Fitting a nanobody to a DUF1653 domain-containing protein

This site on a DUF1653 domain-containing protein from Parabacteroides goldsteinii mixes acidic side chains with arginines and nonpolar patches. A binder must cover the greasy surface without leaving nearby charges stripped of water and unpaired. Structures and outcomes alike are computed here, and none has been measured.

Target sequence: MKHTKEQIEEIRNLLLERELADRVLSSTKTKGKYYLVLNVARDTLNPKGERSIIYIALFGNYDIWVMPEDVFYGSRKVDGINYPMFDYAIEDDEAMDAILSWYDYNKERNNLGDNDDNLKQSW

Starting nanobody: EVQLVESGGGLVQAGGSLRLSCAASGSTVSGRLVGWYRQAPGKQRVVVASIFRKGKLYYSNSVKGRFTISRDNAKNTVYLQMNSLKPEDTAVYYCWLVEDPPSSYWGQGTQVTVSS

In silico complex, binder last:
């Protein structure tokens, strides 16, 4: 953990306040991999079709990904047992730490200073 | 289909008490993130209290010590006991539940009005 308990609780409470608690996710396939849903989008070539989830990996290079909504919120079968693709991670201190690390990464790149209002505004 | 129905709102004098109820159907309140948000006129909706999946409780600083969130799994109902009510608590109160896979569901809201 790179962040204090107080920082962890502060970001968790902020996500609750901003109605983002259901957007912080863990992979059911790979332990310790966390993601954040950024938005939901439509395809201009299929505007009445299924929407896609735009989400960010909270690790590595912080790549942004897209996945069809029904796949994202669907299940996968492993040895005959269904698992959801993702589980929510708002209660996971490591997920909160990963969000704070992503905020720190962006702050360092942009040299914007240490302002919690920037985190709130970025959401 | 998940449905949340709030009840128990009303008009009460400052210092009084109310108990809000949220009856859930199409999902269970046991083992899920549930809670209450409120929205005052002209304000953004804000969290009041929640019960995390593992049972940890959260209260916003403005209600801590005065409000108590609970649930009754047999009745599939979430409660908010509101004591020592203040005019600042006047708002529409919304029940909230996060389902598996993660998706938020909201009730229609119940009005609480606290007169001075």
């Amino acid at each position: 953990m790179k962040h204090t308990k107080e920082q962890i609780e502060e970001i968790r409470n902020l996500l609750l306040e901003r109605e983002l608690a259901d957007r912080v996710l863990s992979s059911t396939k790979t332990k310790g991999k966390y993601y954040l849903v950024l938005n939901v989008a439509r395809d201009t070539l299929n505007p009445k079709g299924e929407r896609s989830i735009i989400y960010i990996a909270l690790f590595g290079n912080y790549d942004i990904w897209v996945m069809p909504e029904d796949v994202f919120y669907g299940s996968r079968k492993v040895d005959g047992i269904n698992y959801p693709m993702f589980d929510y991670a708002i209660e996971d201190d490591e997920a909160m730490d990963a969000i704070l690390s992503w905020y720190d990464y962006n702050k360092e790149r942009n040299n914007l200073g240490d302002n919690d209002d920037n985190l709130k505004q970025s959401w | 289909e998940v449905q949340l129905v709030e009840s128990g709102g009303g008009l009460v004098q400052a210092g009084g008490s109310l108990r809000l109820s949220c009856a859930a159907s199409g999902s269970t309140v046991s083992g899920r993130l549930v809670g209450w948000y409120r929205q005052a006129p002209g304000k953004q909706r804000v969290v009041v209290a929640s019960i995390f999946r593992k049972g940890k409780l959260y209260y916003s600083n403005s209600v801590k010590g005065r409000f108590t969130i609970s649930r009754d799994n047999a009745k599939n109902t979430v409660y908010l006991q509101m004591n020592s009510l203040k005019p600042e608590d006047t708002a529409v109160y919304y029940c909230w539940l996060v389902e598996d896979p993660p998706s938020s569901y909201w009730g229609q809201g119940t009005q609480v009005t606290v007169s001075s």

Numbering is sequential along each chain, not by an antibody scheme. Initially, the nanobody's framework lies against target Leu16 and Glu19, its CDR2 loop meets target Glu9, Asp87 and Glu91, and its CDR3 loop reaches target Asp22, Tyr73 and Tyr88. Each candidate carries substitutions in the binder and is compared with the template, the best design up to that point.

1. The first candidate changes serine 103 to histidine and serine 104 to asparagine in CDR3. Ser103 has no stable partner, while Ser104 hydrogen-bonds to target Asp22. Predicted affinity is much lower. The complex cannot be modelled reliably; losing the serine's bond may contribute, but the two effects are inseparable.

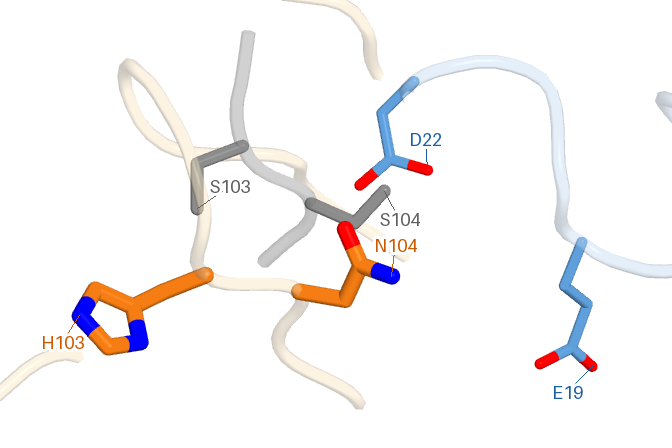
Serine 103 to histidine and serine 104 to asparagine near target Glu19 and Asp22, with old side chains gray, new ones orange and target residues blue. Each close-up shows one of several predicted models, with close polar atoms joined by dashes; the text follows the consensus of the predictions, so the two can differ.

2. Proline 102 to leucine comes with serine 103 to aspartate. Pro102 only grazes target Tyr73 and Tyr88, and Ser103 is unengaged. This candidate is far superior by the score and becomes the template. Leu102 packs against target Arg23, Val37, Ile53 and Phe72, and its backbone hydrogen-bonds to target Asp22 and Tyr73. Asp103 merely brushes target Asp22, while binder Pro101 moves onto target Phe72 and Phe86. Leucine offers both nonpolar reach and the backbone NH that proline lacks, so it is the likelier contributor, though it is not tested alone.

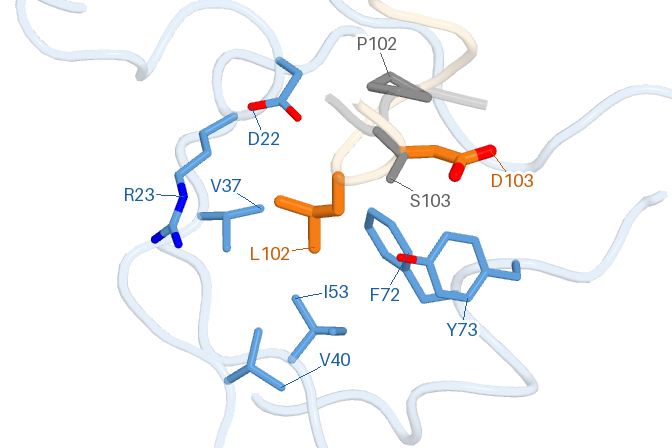
Proline 102 to leucine and serine 103 to aspartate near target Asp22, Val37, Ile53 and Phe72, with the old binder laid onto the new pose.

3. Next come lysine 56 to arginine in CDR2 and valine 98 to arginine in CDR3. Lys56 forms a salt bridge with target Glu9, close to the like charge of target Arg12; Val98 rests on target Asp22 and Tyr88. Predicted affinity is higher, and both substitutions are carried forward. Arg56 keeps the bridge, packs on target Arg12 and Glu91, and bonds to the latter through its backbone. Arg98 bridges to target Glu19. Either arginine may help on this acidic surface. Contacts also shift in CDR3, where Leu102 now lies on target Val40.

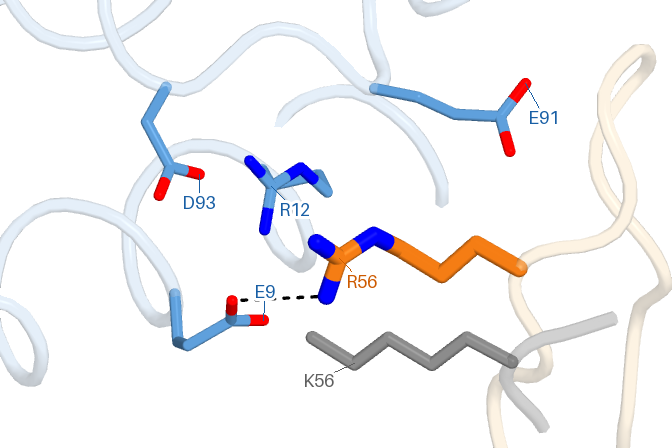
Lysine 56 to arginine among target Glu9, Arg12 and Glu91.

4. Arginine 56 to lysine is combined with aspartate 100 to glycine in CDR3. Arg56 engages target Glu9, Arg12 and Glu91, and Asp100 leans on target Tyr73. The result is far inferior by the score. No dependable pose emerges. Lysine served at position 56 in earlier templates, so the old contacts alone do not explain a drop this large.

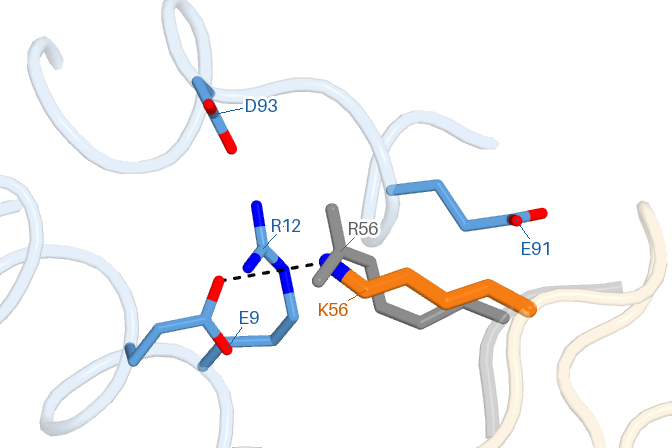
Arginine 56 to lysine beside target Glu9, Arg12 and Glu91.

5. This candidate changes aspartate 100 to leucine and serine 104 to alanine. Asp100 packs on target Tyr73, while Ser104 now just skims target Glu19. Predicted affinity falls steeply. Leu100 hardly reaches the tyrosine, Ala104 finds no lasting partner, and binder Pro101 loses its backbone hydrogen bond to target Arg23. The added nonpolar surface apparently finds little to cover.

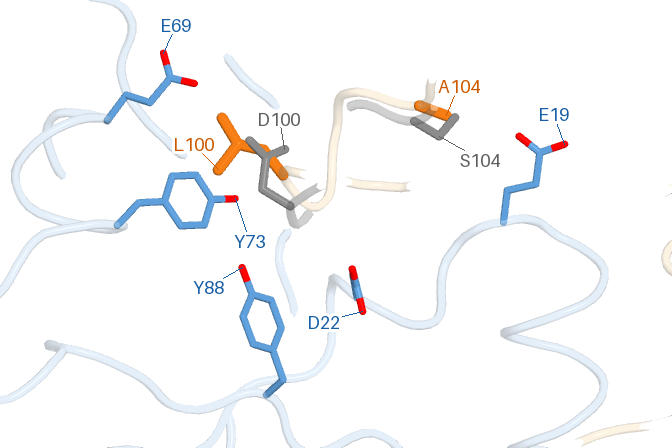
Aspartate 100 to leucine and serine 104 to alanine near target Glu19, Asp22 and Tyr73.

6. In CDR2, lysine 54 to tyrosine accompanies arginine 56 to glutamate. In this template Lys54 bridges to target Asp87 and bonds to target Tyr88 and Glu91; Arg56 bridges to target Glu9. By the score, the pair is far inferior. Its placement is uncertain, but exchanging positive charges for a neutral ring and an acid plausibly sets the loop against the target's carboxylates.

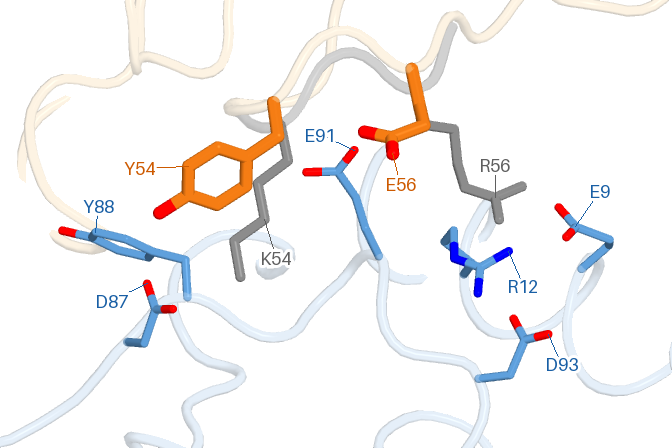
Lysine 54 to tyrosine and arginine 56 to glutamate, laid onto the template's pose near target Glu9, Asp87 and Glu91.

7. The same loop receives arginine 53 to histidine and glycine 55 to lysine. Arg53 pairs with target Asp22 and hydrogen-bonds to target Tyr88, and the Gly55 backbone bonds to target Glu91. A large drop in predicted affinity follows, with no trustworthy pose. Histidine is shorter than arginine and mostly uncharged, and replacing glycine may strain the turn; either could be responsible.

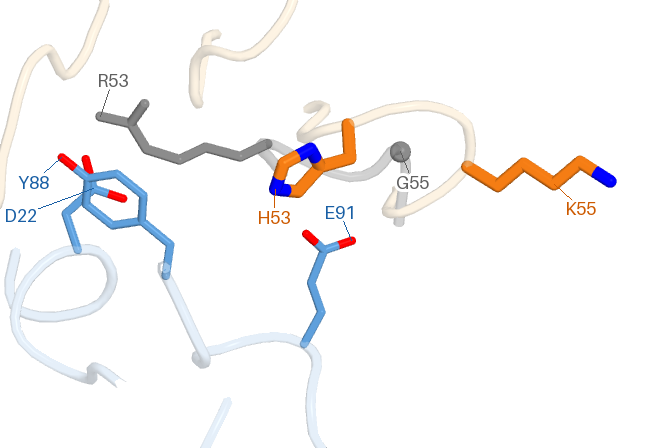
Arginine 53 to histidine and glycine 55 to lysine, laid onto the template's pose near target Asp22, Tyr88 and Glu91.

8. Arginine 56 to leucine is paired with tyrosine 58 to glutamate, also in CDR2. Arg56 holds target Glu9, while Tyr58 covers target Asn13 and Leu16 and hydrogen-bonds to target Glu17. The candidate is inferior by a wide margin in the score, and its binding mode is unresolved. Leucine cannot make the salt bridge, and glutamate would probably repel the acid that tyrosine bonds to.

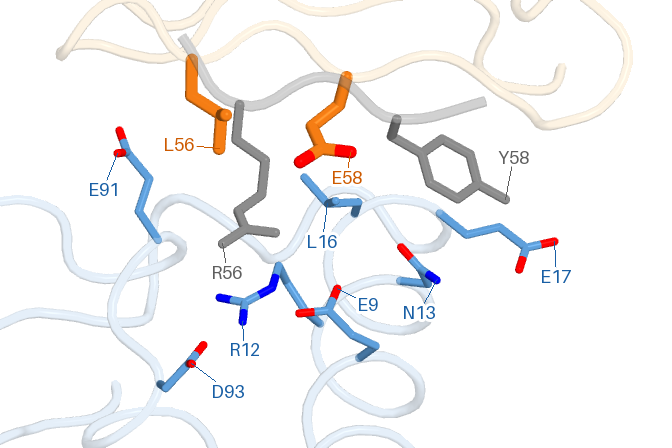
Arginine 56 to leucine and tyrosine 58 to glutamate near target Glu9, Asn13, Leu16 and Glu17.

9. In CDR3, the substitutions are glutamate 99 to aspartate and aspartate 100 to serine. Glu99 lightly touches target Asp22 and Tyr88, and Asp100 lies on target Tyr73. Predicted affinity is far lower. No convincing complex is obtained, and these modest contacts do not account for the loss.

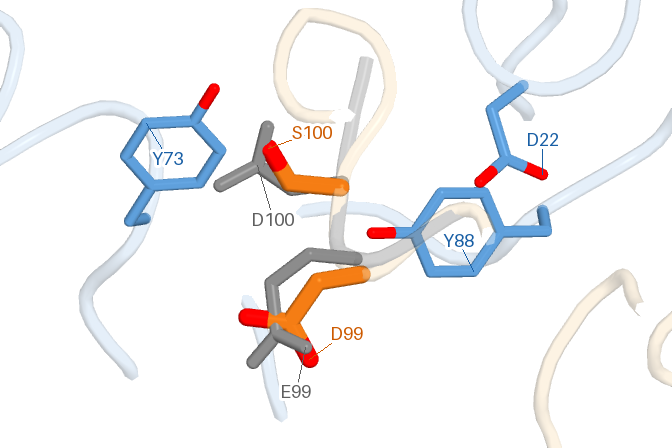
Glutamate 99 to aspartate and aspartate 100 to serine, laid onto the template's pose near target Asp22, Tyr73 and Tyr88.

10. Aspartate 100 to glutamate joins serine 104 to glycine, altering the residues against target Tyr73 and at the edge of target Glu19. This combination proves far inferior by the score and cannot be placed with confidence. Charge is unchanged, so the longer side chain or a looser backbone may be at fault.

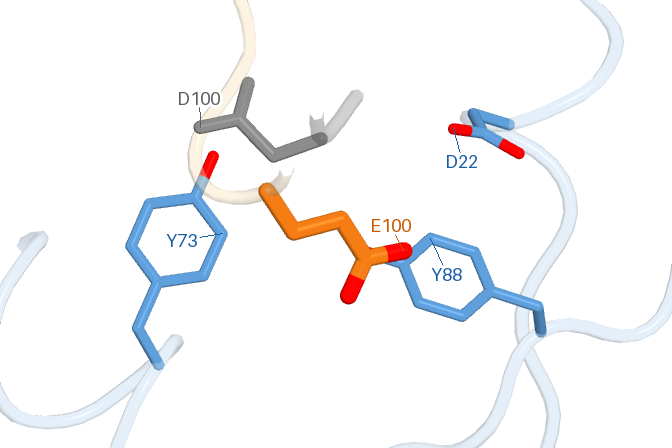
Aspartate 100 to glutamate, laid onto the template's pose near target Asp22, Tyr73 and Tyr88.

11. The tip of CDR3 takes proline 101 to tyrosine and leucine 102 to phenylalanine. Pro101 nestles among target Asp22, Arg23, Val37, Tyr73 and Tyr88, and Leu102 touches target Val40. Predicted affinity drops sharply, and the pose is unreliable. The aromatic rings may be too bulky here, and removing proline also relaxes the loop's shape.

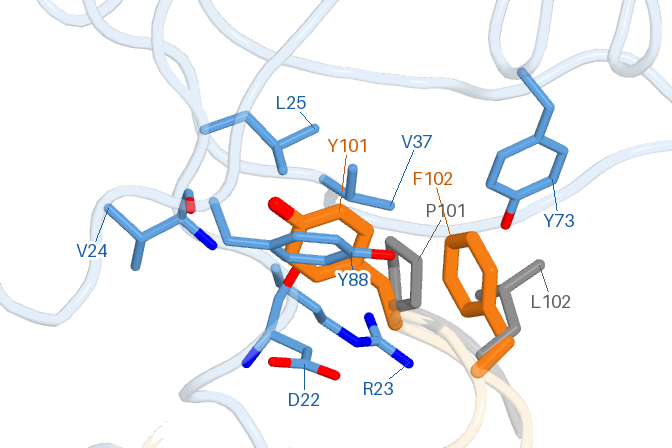
Proline 101 to tyrosine and leucine 102 to phenylalanine, laid onto the template's pose near target Arg23, Val37, Tyr73 and Tyr88.

12. Leucine 102 to phenylalanine now comes with serine 104 to leucine. The old side chains rest on target Val40 and graze target Glu19, respectively. By the score, this candidate is greatly inferior. It too lacks a credible pose. Phenylalanine is shared with the previous candidate, suggesting a poor fit for the ring, although the accompanying substitutions leave room for doubt.

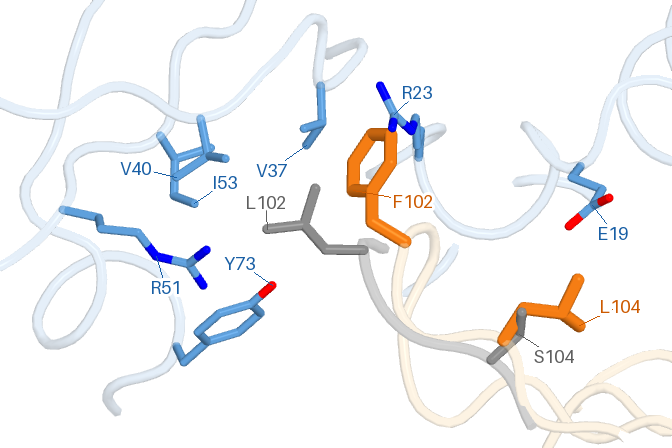
Leucine 102 to phenylalanine and serine 104 to leucine, laid onto the template's pose near target Glu19, Val37, Val40 and Ile53.

13. Tyrosine 58 to serine is tried with aspartate 100 to leucine. Tyr58 spans target Asn13, Leu16 and Glu17, while Asp100 contacts target Tyr73. Predicted affinity is much lower, with no well-defined complex. Serine is probably too small to cover the target helix, but Leu100 also appeared in candidate 5 and may share the blame.

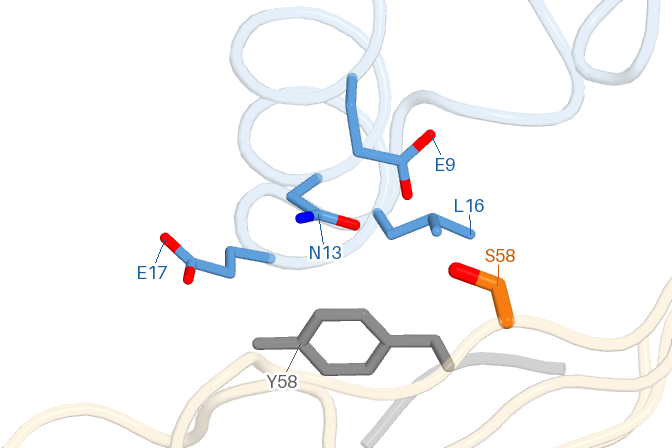
Tyrosine 58 to serine beside target Asn13, Leu16 and Glu17.

14. Here arginine 98 to valine accompanies aspartate 100 to glycine. Arg98 bridges to target Glu19 and packs on target Asp22; Asp100 sits on target Tyr73. The candidate is superior by the score and becomes the template. Val98 packs on target Tyr88, as does binder Leu33, while Gly100 makes only glancing contacts. Binder Arg45 takes over the bridge to target Glu19, and binder Arg53 regains target Asp87. Removing an acid from this acidic neighborhood may help, but glycine also featured in candidate 4, so any benefit seems to depend on the residues around it.

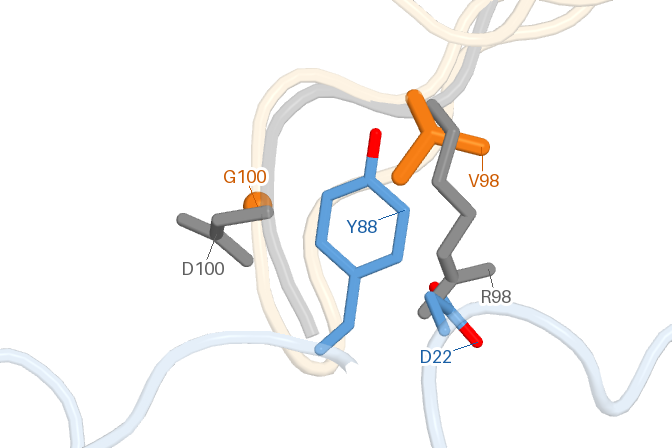
Arginine 98 to valine and aspartate 100 to glycine near target Asp22 and Tyr88, with the old binder laid onto the new pose.

15. Glycine 100 to aspartate is combined with aspartate 103 to glutamate. Gly100 skims target Asp22 and Tyr88, and the Asp103 backbone bonds to target Asp22. The predicted loss of affinity is large. Asp100 adds no firm contact, and Glu103 lacks the backbone bond. Binder Arg53 also loses a hydrogen bond to target Tyr88, and binder Pro101 leaves target Phe86, suggesting that the loop sits less well.

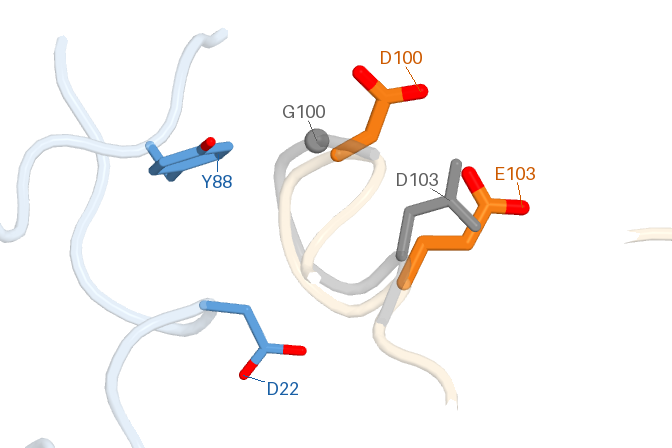
Glycine 100 to aspartate and aspartate 103 to glutamate near target Asp22 and Tyr88.

16. This candidate carries phenylalanine 52 to methionine in CDR2 and glycine 100 to proline. Phe52 packs against target Arg12, Ile90 and Glu91, whereas Gly100 has little contact. It is far inferior by the score, and its orientation is uncertain. Methionine lacks the flat face of the ring, and proline may force an unsuitable bend in CDR3.

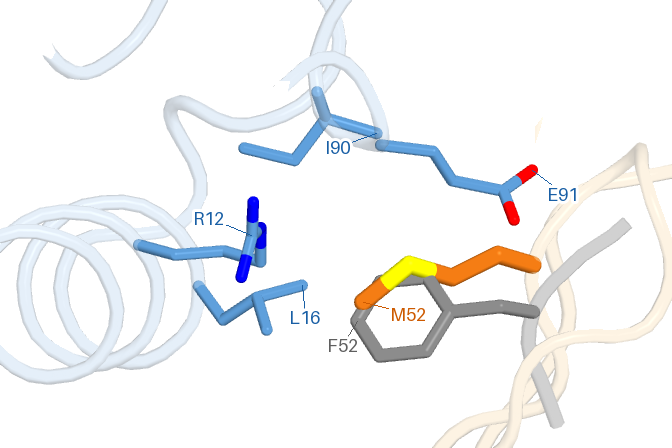
Phenylalanine 52 to methionine among target Arg12, Leu16, Ile90 and Glu91.

17. Glycine 100 to valine comes with aspartate 103 to glycine. The former position brushes target Asp22 and Tyr88; the latter bonds to target Asp22 through its backbone. Predicted affinity ends up far lower. Val100 does pack on target Tyr88, but the bond at 103 disappears, binder Arg53 loses a hydrogen bond to that tyrosine, and binder Leu102 leaves target Tyr73. The new packing seems not to repay the disturbance around it.

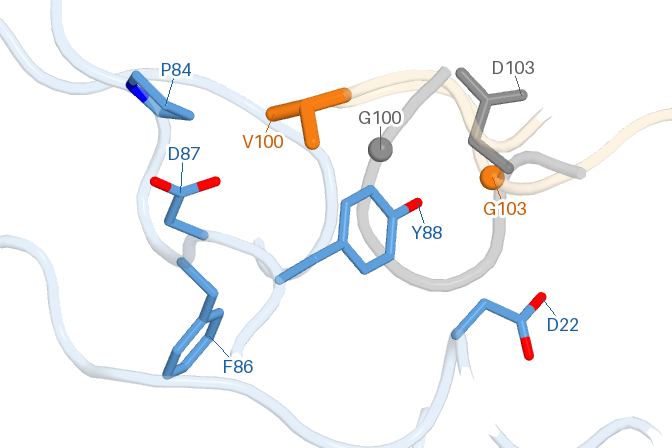
Glycine 100 to valine and aspartate 103 to glycine near target Asp22, Phe86 and Tyr88.

18. Arginine 53 to tryptophan is paired with serine 104 to glycine. Arg53 bridges to target Asp87 and Glu91 and hydrogen-bonds to target Tyr88, while Ser104 bonds to target Asp22. The candidate is far inferior by the score. Trp53 packs on target Ala21, Asp22, Tyr88 and Ile90 but makes none of arginine's polar bonds, and Gly104 has no steady partner. Binder Arg45 also loses its bridge to target Glu19. Extra packing appears to be a poor trade for these polar pairings.

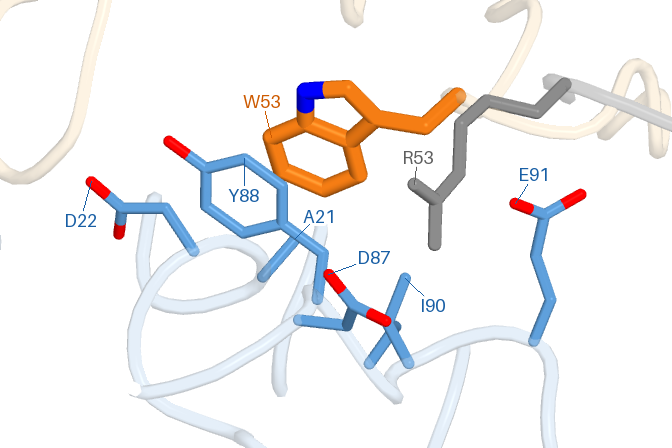
Arginine 53 to tryptophan near target Asp22, Asp87, Tyr88 and Glu91.

The best design overall is candidate 14, which has a confidently modelled interface and much higher predicted affinity than the start. It retains lysine 56 to arginine, aspartate 100 to glycine, proline 102 to leucine and serine 103 to aspartate.

Final nanobody: EVQLVESGGGLVQAGGSLRLSCAASGSTVSGRLVGWYRQAPGKQRVVVASIFRKGRLYYSNSVKGRFTISRDNAKNTVYLQMNSLKPEDTAVYYCWLVEGPLDSYWGQGTQVTVSS

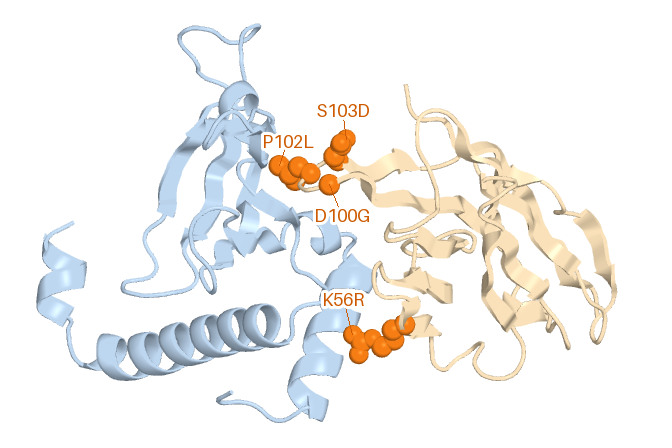
The final complex, with the target pale blue, the binder pale orange and side chains that differ from the start as orange spheres.

Against this target, the predictions favor a compact, nonpolar CDR3 tip. Binder Pro101 lies on target Leu25, Phe72, Phe86 and Tyr88, and binder Leu102 on target Val37, Ile53, Phe72 and Tyr73. The backbone at 102 and 103, together with the small hydroxyl side chain of binder Ser104, bonds to target Asp22. Glycine at 100 is favored alongside binder Val98 and Arg56.

They also favor long, positive side chains facing the target's acids: binder Arg53 for Asp87 and Glu91, Arg56 for Glu9, and framework Arg45 for Glu19. Aromatic binder residues supply flat packing surfaces, with Phe52 on target Arg12 and Ile90, and Tyr58 and Trp96 on target Leu16.

The predictions disfavor removing positive charge from CDR2, giving up its aromatic rings, enlarging the CDR3 tip or replacing binder Ser104. Because every candidate changes two residues together, these preferences are firmer for the combinations than for any single position.